The target is the archaeal DNA-directed RNA polymerase subunit Rpo4: MEEEYVSLAEMKGLLEKEKAARGELNQEQQYSLGHASTFAKIDPAKVPALVKELMAIPMMSPFNAAKIADLQPTHLDDVRAIFAKERFSLPKEDAEKVLEIVRNHQ

The starting binder is a nanobody, numbered sequentially along its chain: QVQLVESGGGVVQAGGSLRLSCAASGSLSNVLKMAWYRQAPGNVRRLVAAIQIASGRANYEDSVRGRFTISRDNAENTVSLQMNSLKPEDTAIYYCNVSQITDDPLTFILSWGQGTQVTVSS

Predicted structure:
Amino acid sequence: MEEEYVSLAEMKGLLEKEKAARGELNQEQQYSLGHASTFAKIDPAKVPALVKELMAIPMMSPFNAAKIADLQPTHLDDVRAIFAKERFSLPKEDAEKVLEIVRNHQ
Amino acid sequence: QVQLVESGGGVVQAGGSLRLSCAASGSLSNVLKMAWYRQAPGNVRRLVAAIQIASGRANYEDSVRGRFTISRDNAENTVSLQMNSLKPEDTAIYYCNVSQITDDPLTFILSWGQGTQVTVSS
Repeated sequence: MEEEYVSLAEMKGLLEKEKAARGELNQEQQYSLGHASTFAKIDPAKVPALVKELMAIPMMSPFNAAKIADLQPTHLDDVRAIFAKERFSLPKEDAEKVLEIVRNHQ
Repeated sequence: QVQLVESGGGVVQAGGSLRLSCAASGSLSNVLKMAWYRQAPGNVRRLVAAIQIASGRANYEDSVRGRFTISRDNAENTVSLQMNSLKPEDTAIYYCNVSQITDDPLTFILSWGQGTQVTVSS
């Protein structure tokens, strides 16, 4: 893992959890929730199942799973682009599994 | 939390072999996979090999494919990395890693060993 990456869907979920725990968010947190809610492509409730299935792939990192959740790839070339700077090859079978997992959590 | 105990590191000449071992104990439910990472001096920690615990399916970084083999022993909750045809470029601290899902699905537990030094001299 080279860099920390927090998906928009994950950010939405974290802020909603904080709001439920505390009853309200401060002004900066409310702005962040509004932004994440506007641009996240997946309902936060679906992120856990999506990430769980992705993480089973041997060379899947939490960083790349979050990136997949944000980008919602639909073609093999999209998946290949997400992994383009990695020092491993994602087998076609695994890339197809990524697409299947994404389709199943739309 | 999972506790990880690593062994098998050391000094070896180029072309030689070492076998790293990682024993996992503690709360082992929800373990998806175990992996080896390595960190060479001045570099970031990078994934070397990973194995899905349920299936035994494995994959590798390109530079070690064909030379390294990750394997599991589910009865002892142990994962090994057989490293053959070692090169000076393989010199690094090797870390065992376990990936677990928690009750909070937005949170992952990545449990790490303390690391074991592998030094390959020319």

The site spans the target's N-terminal strand (E2 to S7), a helical surface around V51 and M55, and loops around P58 and R87. Below, residues are the binder's unless marked as the target's. All structures are predicted, and binding changes are computed from them rather than measured. Each mutant is made from the reference, the best design so far, and compared with it.

What do K33R in CDR1 and F108L in CDR3 do together?

Result: They are predicted to diminish binding. K33 hydrogen-bonds to the target backbone at M55, I57, P58 and M60, while F108 rests against target V51 and M55. The mutant cannot be placed reliably, and neither replacement can be blamed individually.

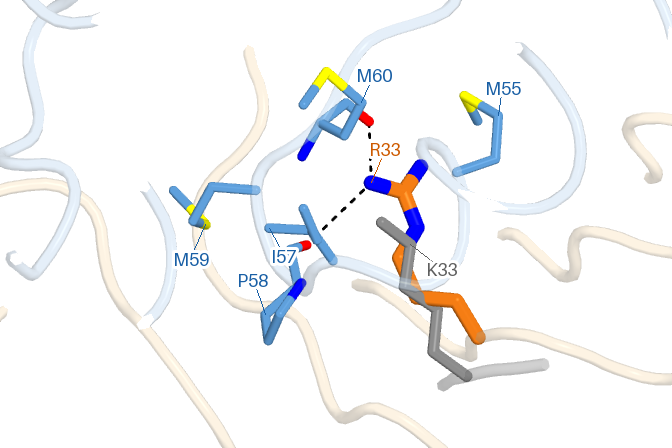
K33R near target M55 and I57 to M60, with the old side chain gray, the new orange and target residues blue. In every panel, a dashed line is a polar contact in that particular model; some don't hold up in repeat predictions, and the text doesn't count them.

How does A50K in CDR2 fare?

Result: The modelled interaction gets much weaker. A50 sits against target P58, where a long, charged lysine probably lacks room. No dependable pose emerges.

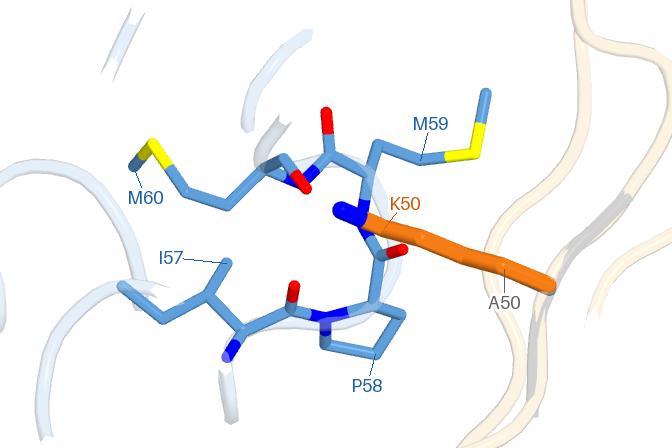
A50K overlaid on the reference pose, beside target I57 to M60.

What follows from I101M in CDR3?

Result: It is predicted to boost binding greatly, and the mutant becomes the reference. Both side chains contact target K52, but flexible, unbranched methionine may let the loop settle better. L106 gains a backbone hydrogen bond with target L8, and Q52 and N59 gain contacts with target P58 and P91, respectively. K33 loses its bond to target P58, and L110 leaves target P62.

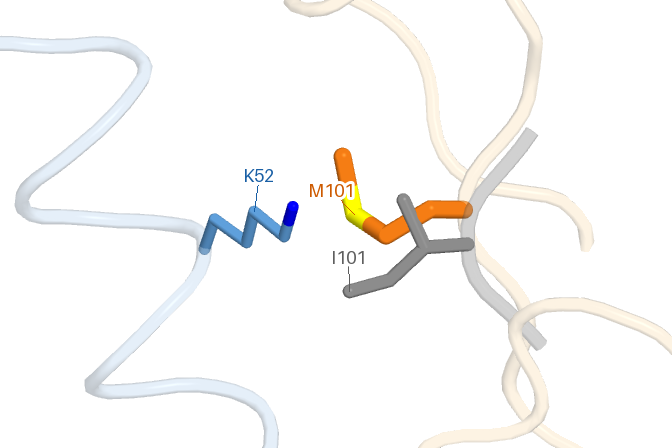
I101M beside target K52.

How does L110F in CDR3 compare?

Result: It comes out far behind in the prediction. L110 touches target V6 and pairs its backbone with target E4. Phenylalanine reaches target M55 and P62 but pairs with target E3 instead, while Q52 and N59 lose their new contacts. In this background, fitting the ring may disturb the strand alignment.

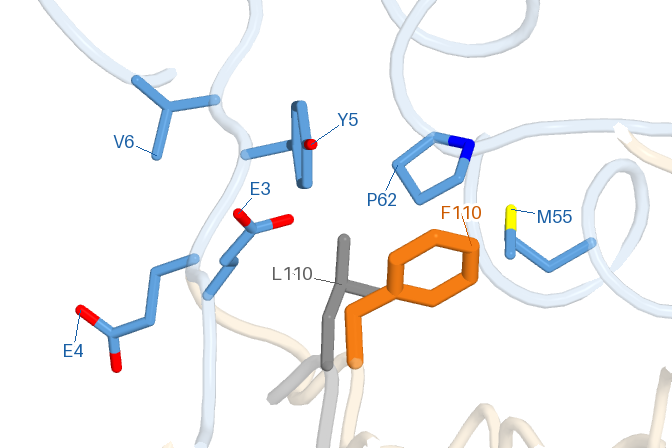
L110F among target E3 to V6, M55 and P62.

What about R57I in CDR2 with L110H?

Result: The pair underperforms badly in silico, without a trustworthy pose. Isoleucine cannot keep R57's salt bridges to target E93 and D94, and histidine brings polarity to a position beside target V6. Either could contribute.

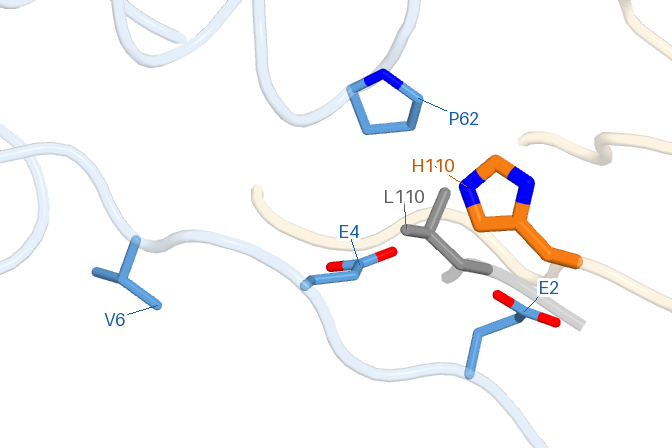
L110H near target E2, E4, V6 and P62.

What happens with Q52A in CDR2 and Q100R in CDR3?

Result: The modelled interaction gets stronger, and both replacements enter the reference. Alanine keeps glutamine's contact with target P58 while giving up target A56. Position 100, previously without a stable partner, forms a salt bridge with target E3, which also gains a hydrogen bond from S111. This mutant alone cannot apportion the credit.

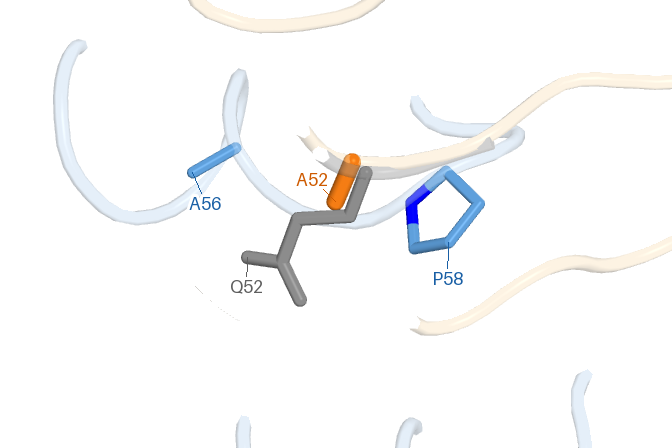
Q52A beside target A56 and P58.

How do A52Y and R100K fare together?

Result: They are predicted to be very harmful, and the binder's placement becomes uncertain. Tyrosine may crowd target P58, where alanine fits. Lysine retains the charge that pairs with target E3, making bulk at 52 the likelier, though unproven, cause.

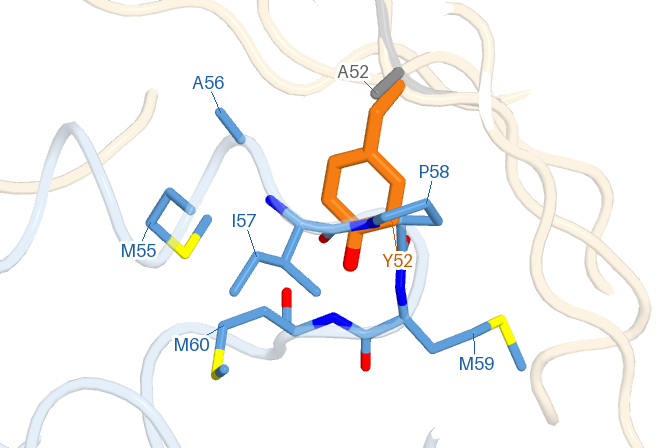
A52Y overlaid on the reference pose, near target M55 to M60.

What does R100Q do alone?

Result: Predicted binding is essentially unchanged, and R100 stays. Target E3 loses both the salt bridge and the S111 hydrogen bond, so these seem dispensable here. That points to Q52A as the main source of the earlier gain.

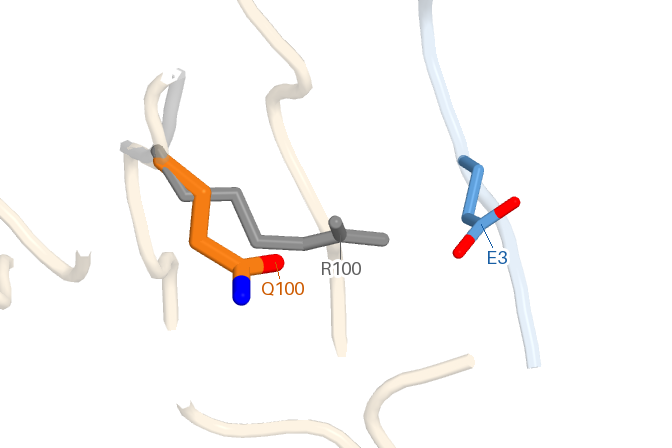
R100Q beside target E3.

What comes of A52M with T107W in CDR3?

Result: The mutant falls far behind in the prediction and has no reliable pose. A52 contacts target P58, whereas T107 only grazes target Y5 to S7. Both replacements add bulk, so crowding at either place is plausible.

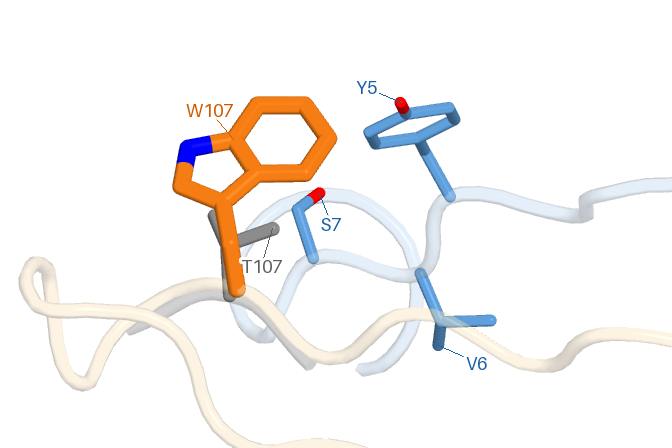
T107W along target Y5, V6 and S7.

How does A58S in CDR2 combine with L110K?

Result: The pair is predicted to be harmless but is not kept. Position 58 skims target P58 either way. K110 preserves the backbone bond to target E4, trading packing against target E4 and V6 for P62, perhaps through its hydrocarbon stem. Framework R45 gains a salt bridge with target E2.

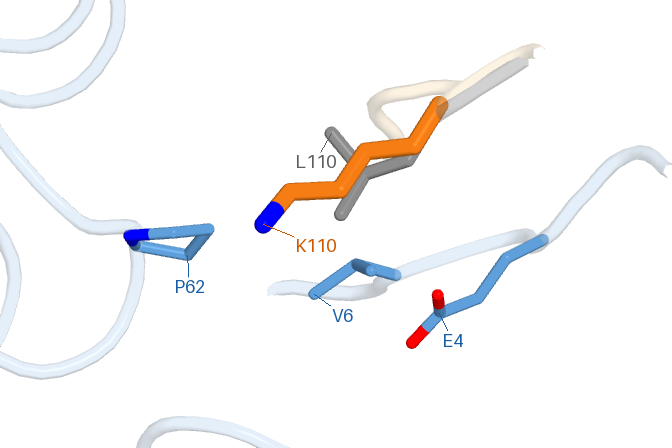
L110K near target E4, V6 and P62.

What is the effect of F108W?

Result: It draws level in silico, so F108 remains. Tryptophan keeps the backbone bond to target V6 and the packing against target V51 and M55. It also reaches target L8, while P105 leaves target P48, so the larger ring appears to fit without net benefit.

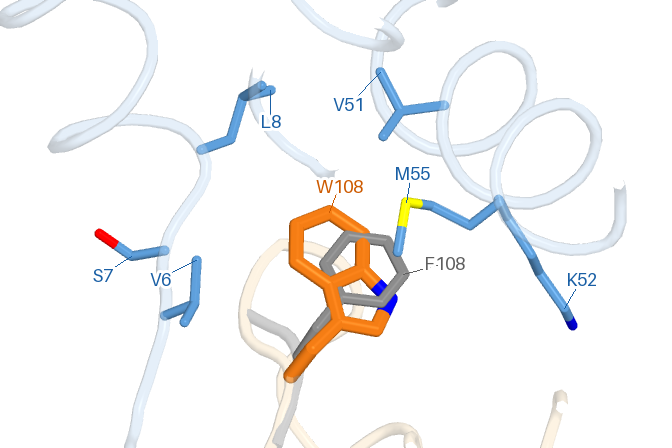
F108W among target V6, L8, V51 and M55.

What happens when T102D in CDR3 accompanies L110F?

Result: The mutant outperforms the reference in silico and takes its place. This time F110 retains leucine's backbone bond to target E4 and contact with target V6 while adding target M55 and P62. F108 also gains target M11. Preserved strand pairing may be why the ring now fits. Position 102 has no lasting target contact before or after, so contacts do not reveal whether D102 or the intervening Q52A and Q100R make the difference.

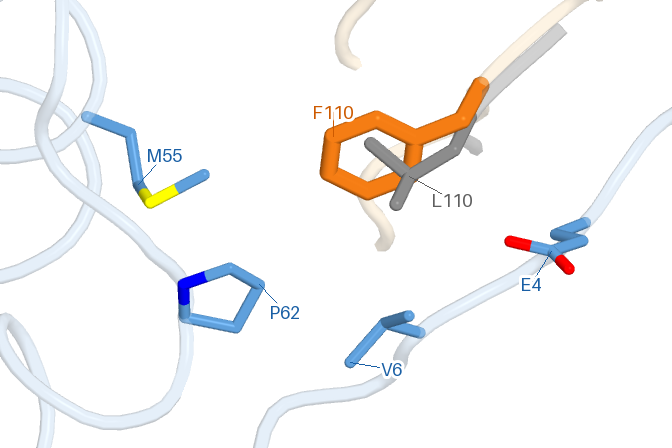
L110F among target E4, V6, M55 and P62.

How do S99K and P105G, both in CDR3, fare?

Result: Together they are predicted to diminish binding sharply. Neither original residue has a consistent target partner. K99 now brushes target E28 and the G105 backbone bonds to target H35, both outside the usual site, while L32 and M101 lose target M55 and K52, respectively. This suggests a displaced binding mode.

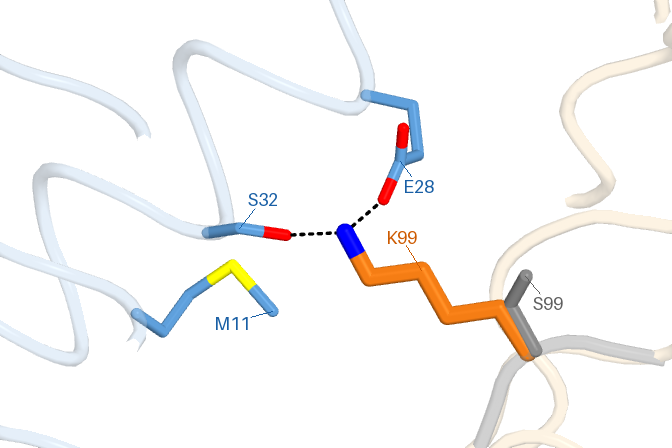
S99K near target M11, E28 and S32, with the reference binder overlaid on the new pose.

What do R100T and F108W do in combination?

Result: The modelled interaction weakens greatly. T100 lacks the salt bridge to target E3, and W108 keeps target V51 and M55 but loses the backbone bond to target V6. T107 also leaves target Y5. Removing the bridge and introducing tryptophan were each tolerated earlier, so threonine itself, the combination or the newer background may be loosening the strand.

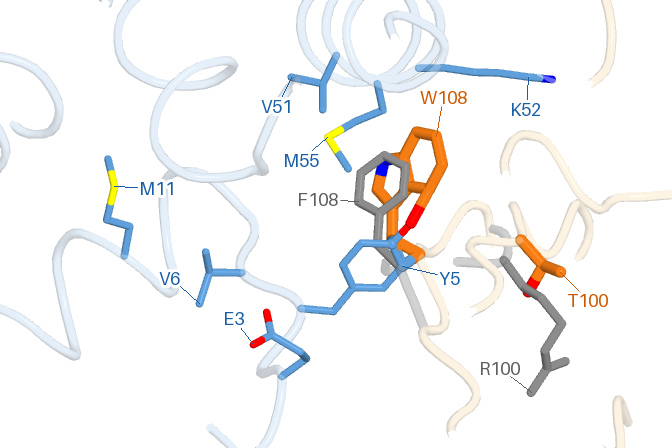
F108W and R100T with target E3, Y5, V6, V51 and M55.

What does S99K do by itself?

Result: It underperforms severely in silico, leaving no credible pose. S99 has no regular target contact to lose, so lysine's length or charge probably interferes with the fit. This replacement could account for the result with P105G.

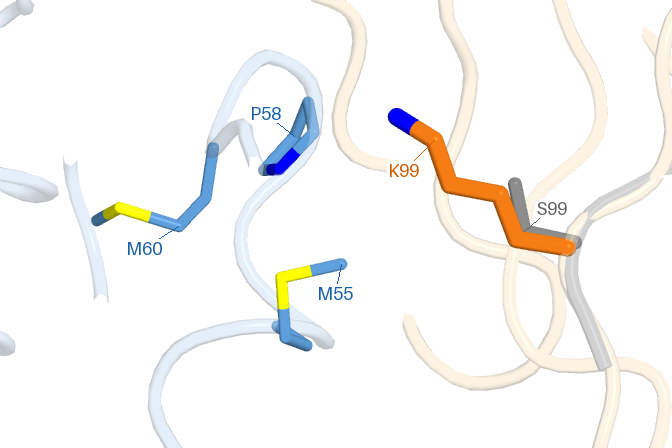
S99K overlaid on the reference pose, near target M55, P58 and M60.

How does K33T fare with S55D in CDR2?

Result: The prediction hardly moves, and neither is adopted. Short threonine loses lysine's hydrogen bonds to the target backbone at M55, I57 and M60, while previously unengaged position 55 gains a salt bridge with target K97. The effects may cancel, or both may be small.

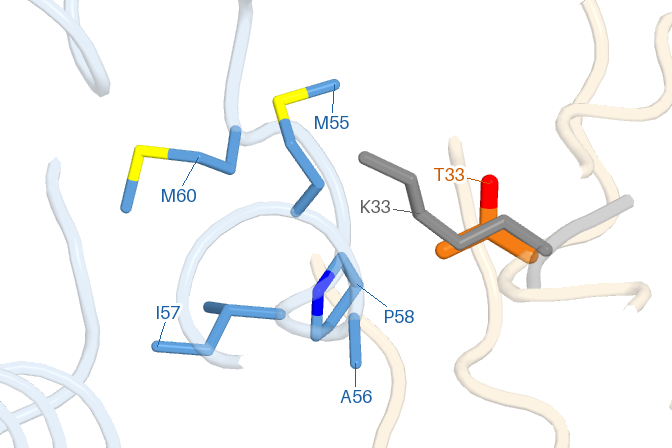
K33T near target M55 to P58 and M60.

What does P105G do by itself?

Result: It is predicted to be harmless, and proline stays. P105 has no persistent target contact, and glycine only grazes target L8 and P48. Proline's rigidity seems unnecessary, further implicating S99K in the earlier pair.

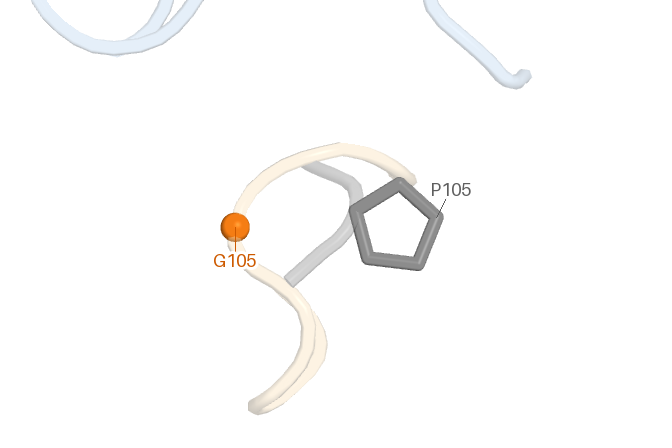
P105G, with the reference binder overlaid on the new pose and no target residue close enough to draw.

How does T107I compare?

Result: The modelled interaction holds steady, leaving the reference unchanged. Both branched side chains lie against target Y5, suggesting that threonine's hydroxyl matters little.

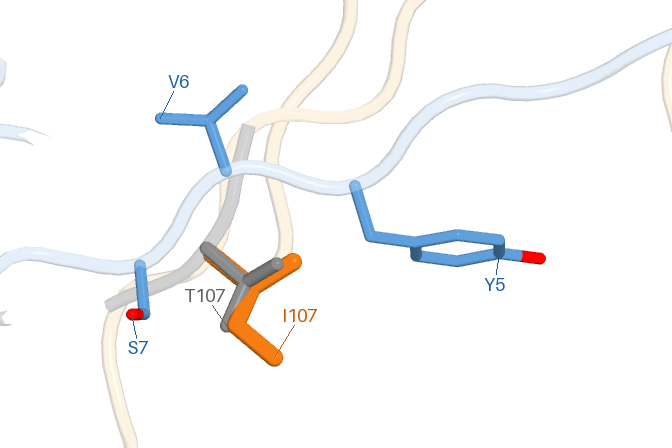
T107I along target Y5, V6 and S7.

What follows from S111N in CDR3?

Result: It roughly ties in the prediction and is not retained. Asparagine hydrogen-bonds to target E3 as serine does, and its extra packing there brings no evident advantage.

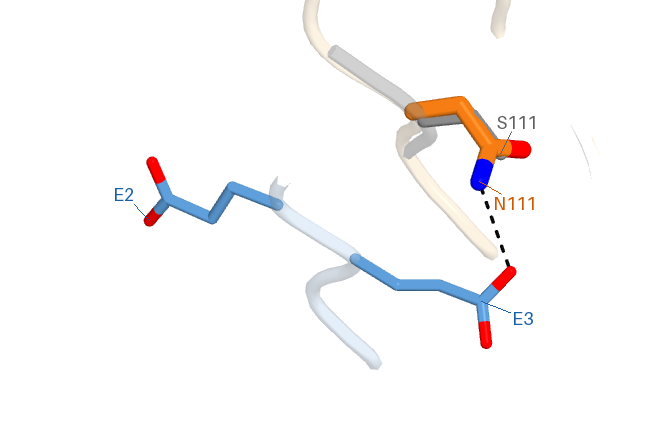
S111N beside target E2 and E3.

The best design carries Q52A, Q100R, I101M, T102D and L110F, has a confidently modelled interface, and comes out far ahead of the start in the prediction: QVQLVESGGGVVQAGGSLRLSCAASGSLSNVLKMAWYRQAPGNVRRLVAAIAIASGRANYEDSVRGRFTISRDNAENTVSLQMNSLKPEDTAIYYCNVSRMDDDPLTFIFSWGQGTQVTVSS

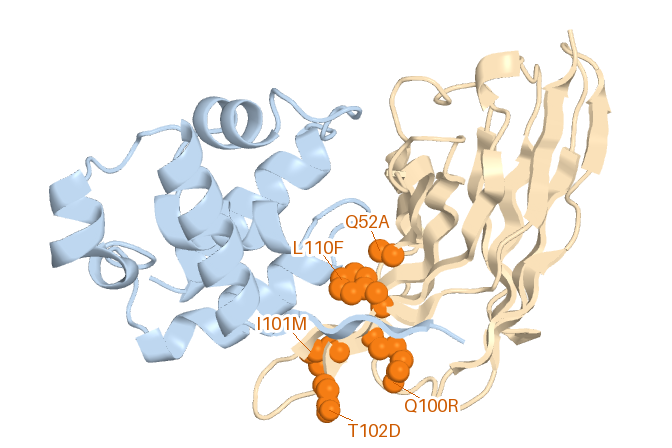
The final complex, with the target pale blue, the binder pale orange and side chains differing from the start as orange spheres.

The predictions favor a binder that runs alongside the target's N-terminal strand, pairing the backbones of L106, F108, F110 and W112 with target L8, V6, E4 and E2. Aromatic side chains at 108 and 110 cover the hydrophobic surface around target M55, but appear suitable only while that pairing survives. Methionine at 101, against target K52, gives the clearest single gain.

Around target P58, the predictions favor small residues at 50 and 52. R57 supplies a positive charge opposite target D94, and N59 and D62 hydrogen-bond to the target loop around S89, though none is tested alone. R100's salt bridge looks optional, K33 can give way to threonine when D55 is present, and 105, 107 and 111 tolerate modest replacements. The things to avoid are lysine at 50 or 99, probably bulk at 52, and combinations that pull CDR3 out of step with the target strand.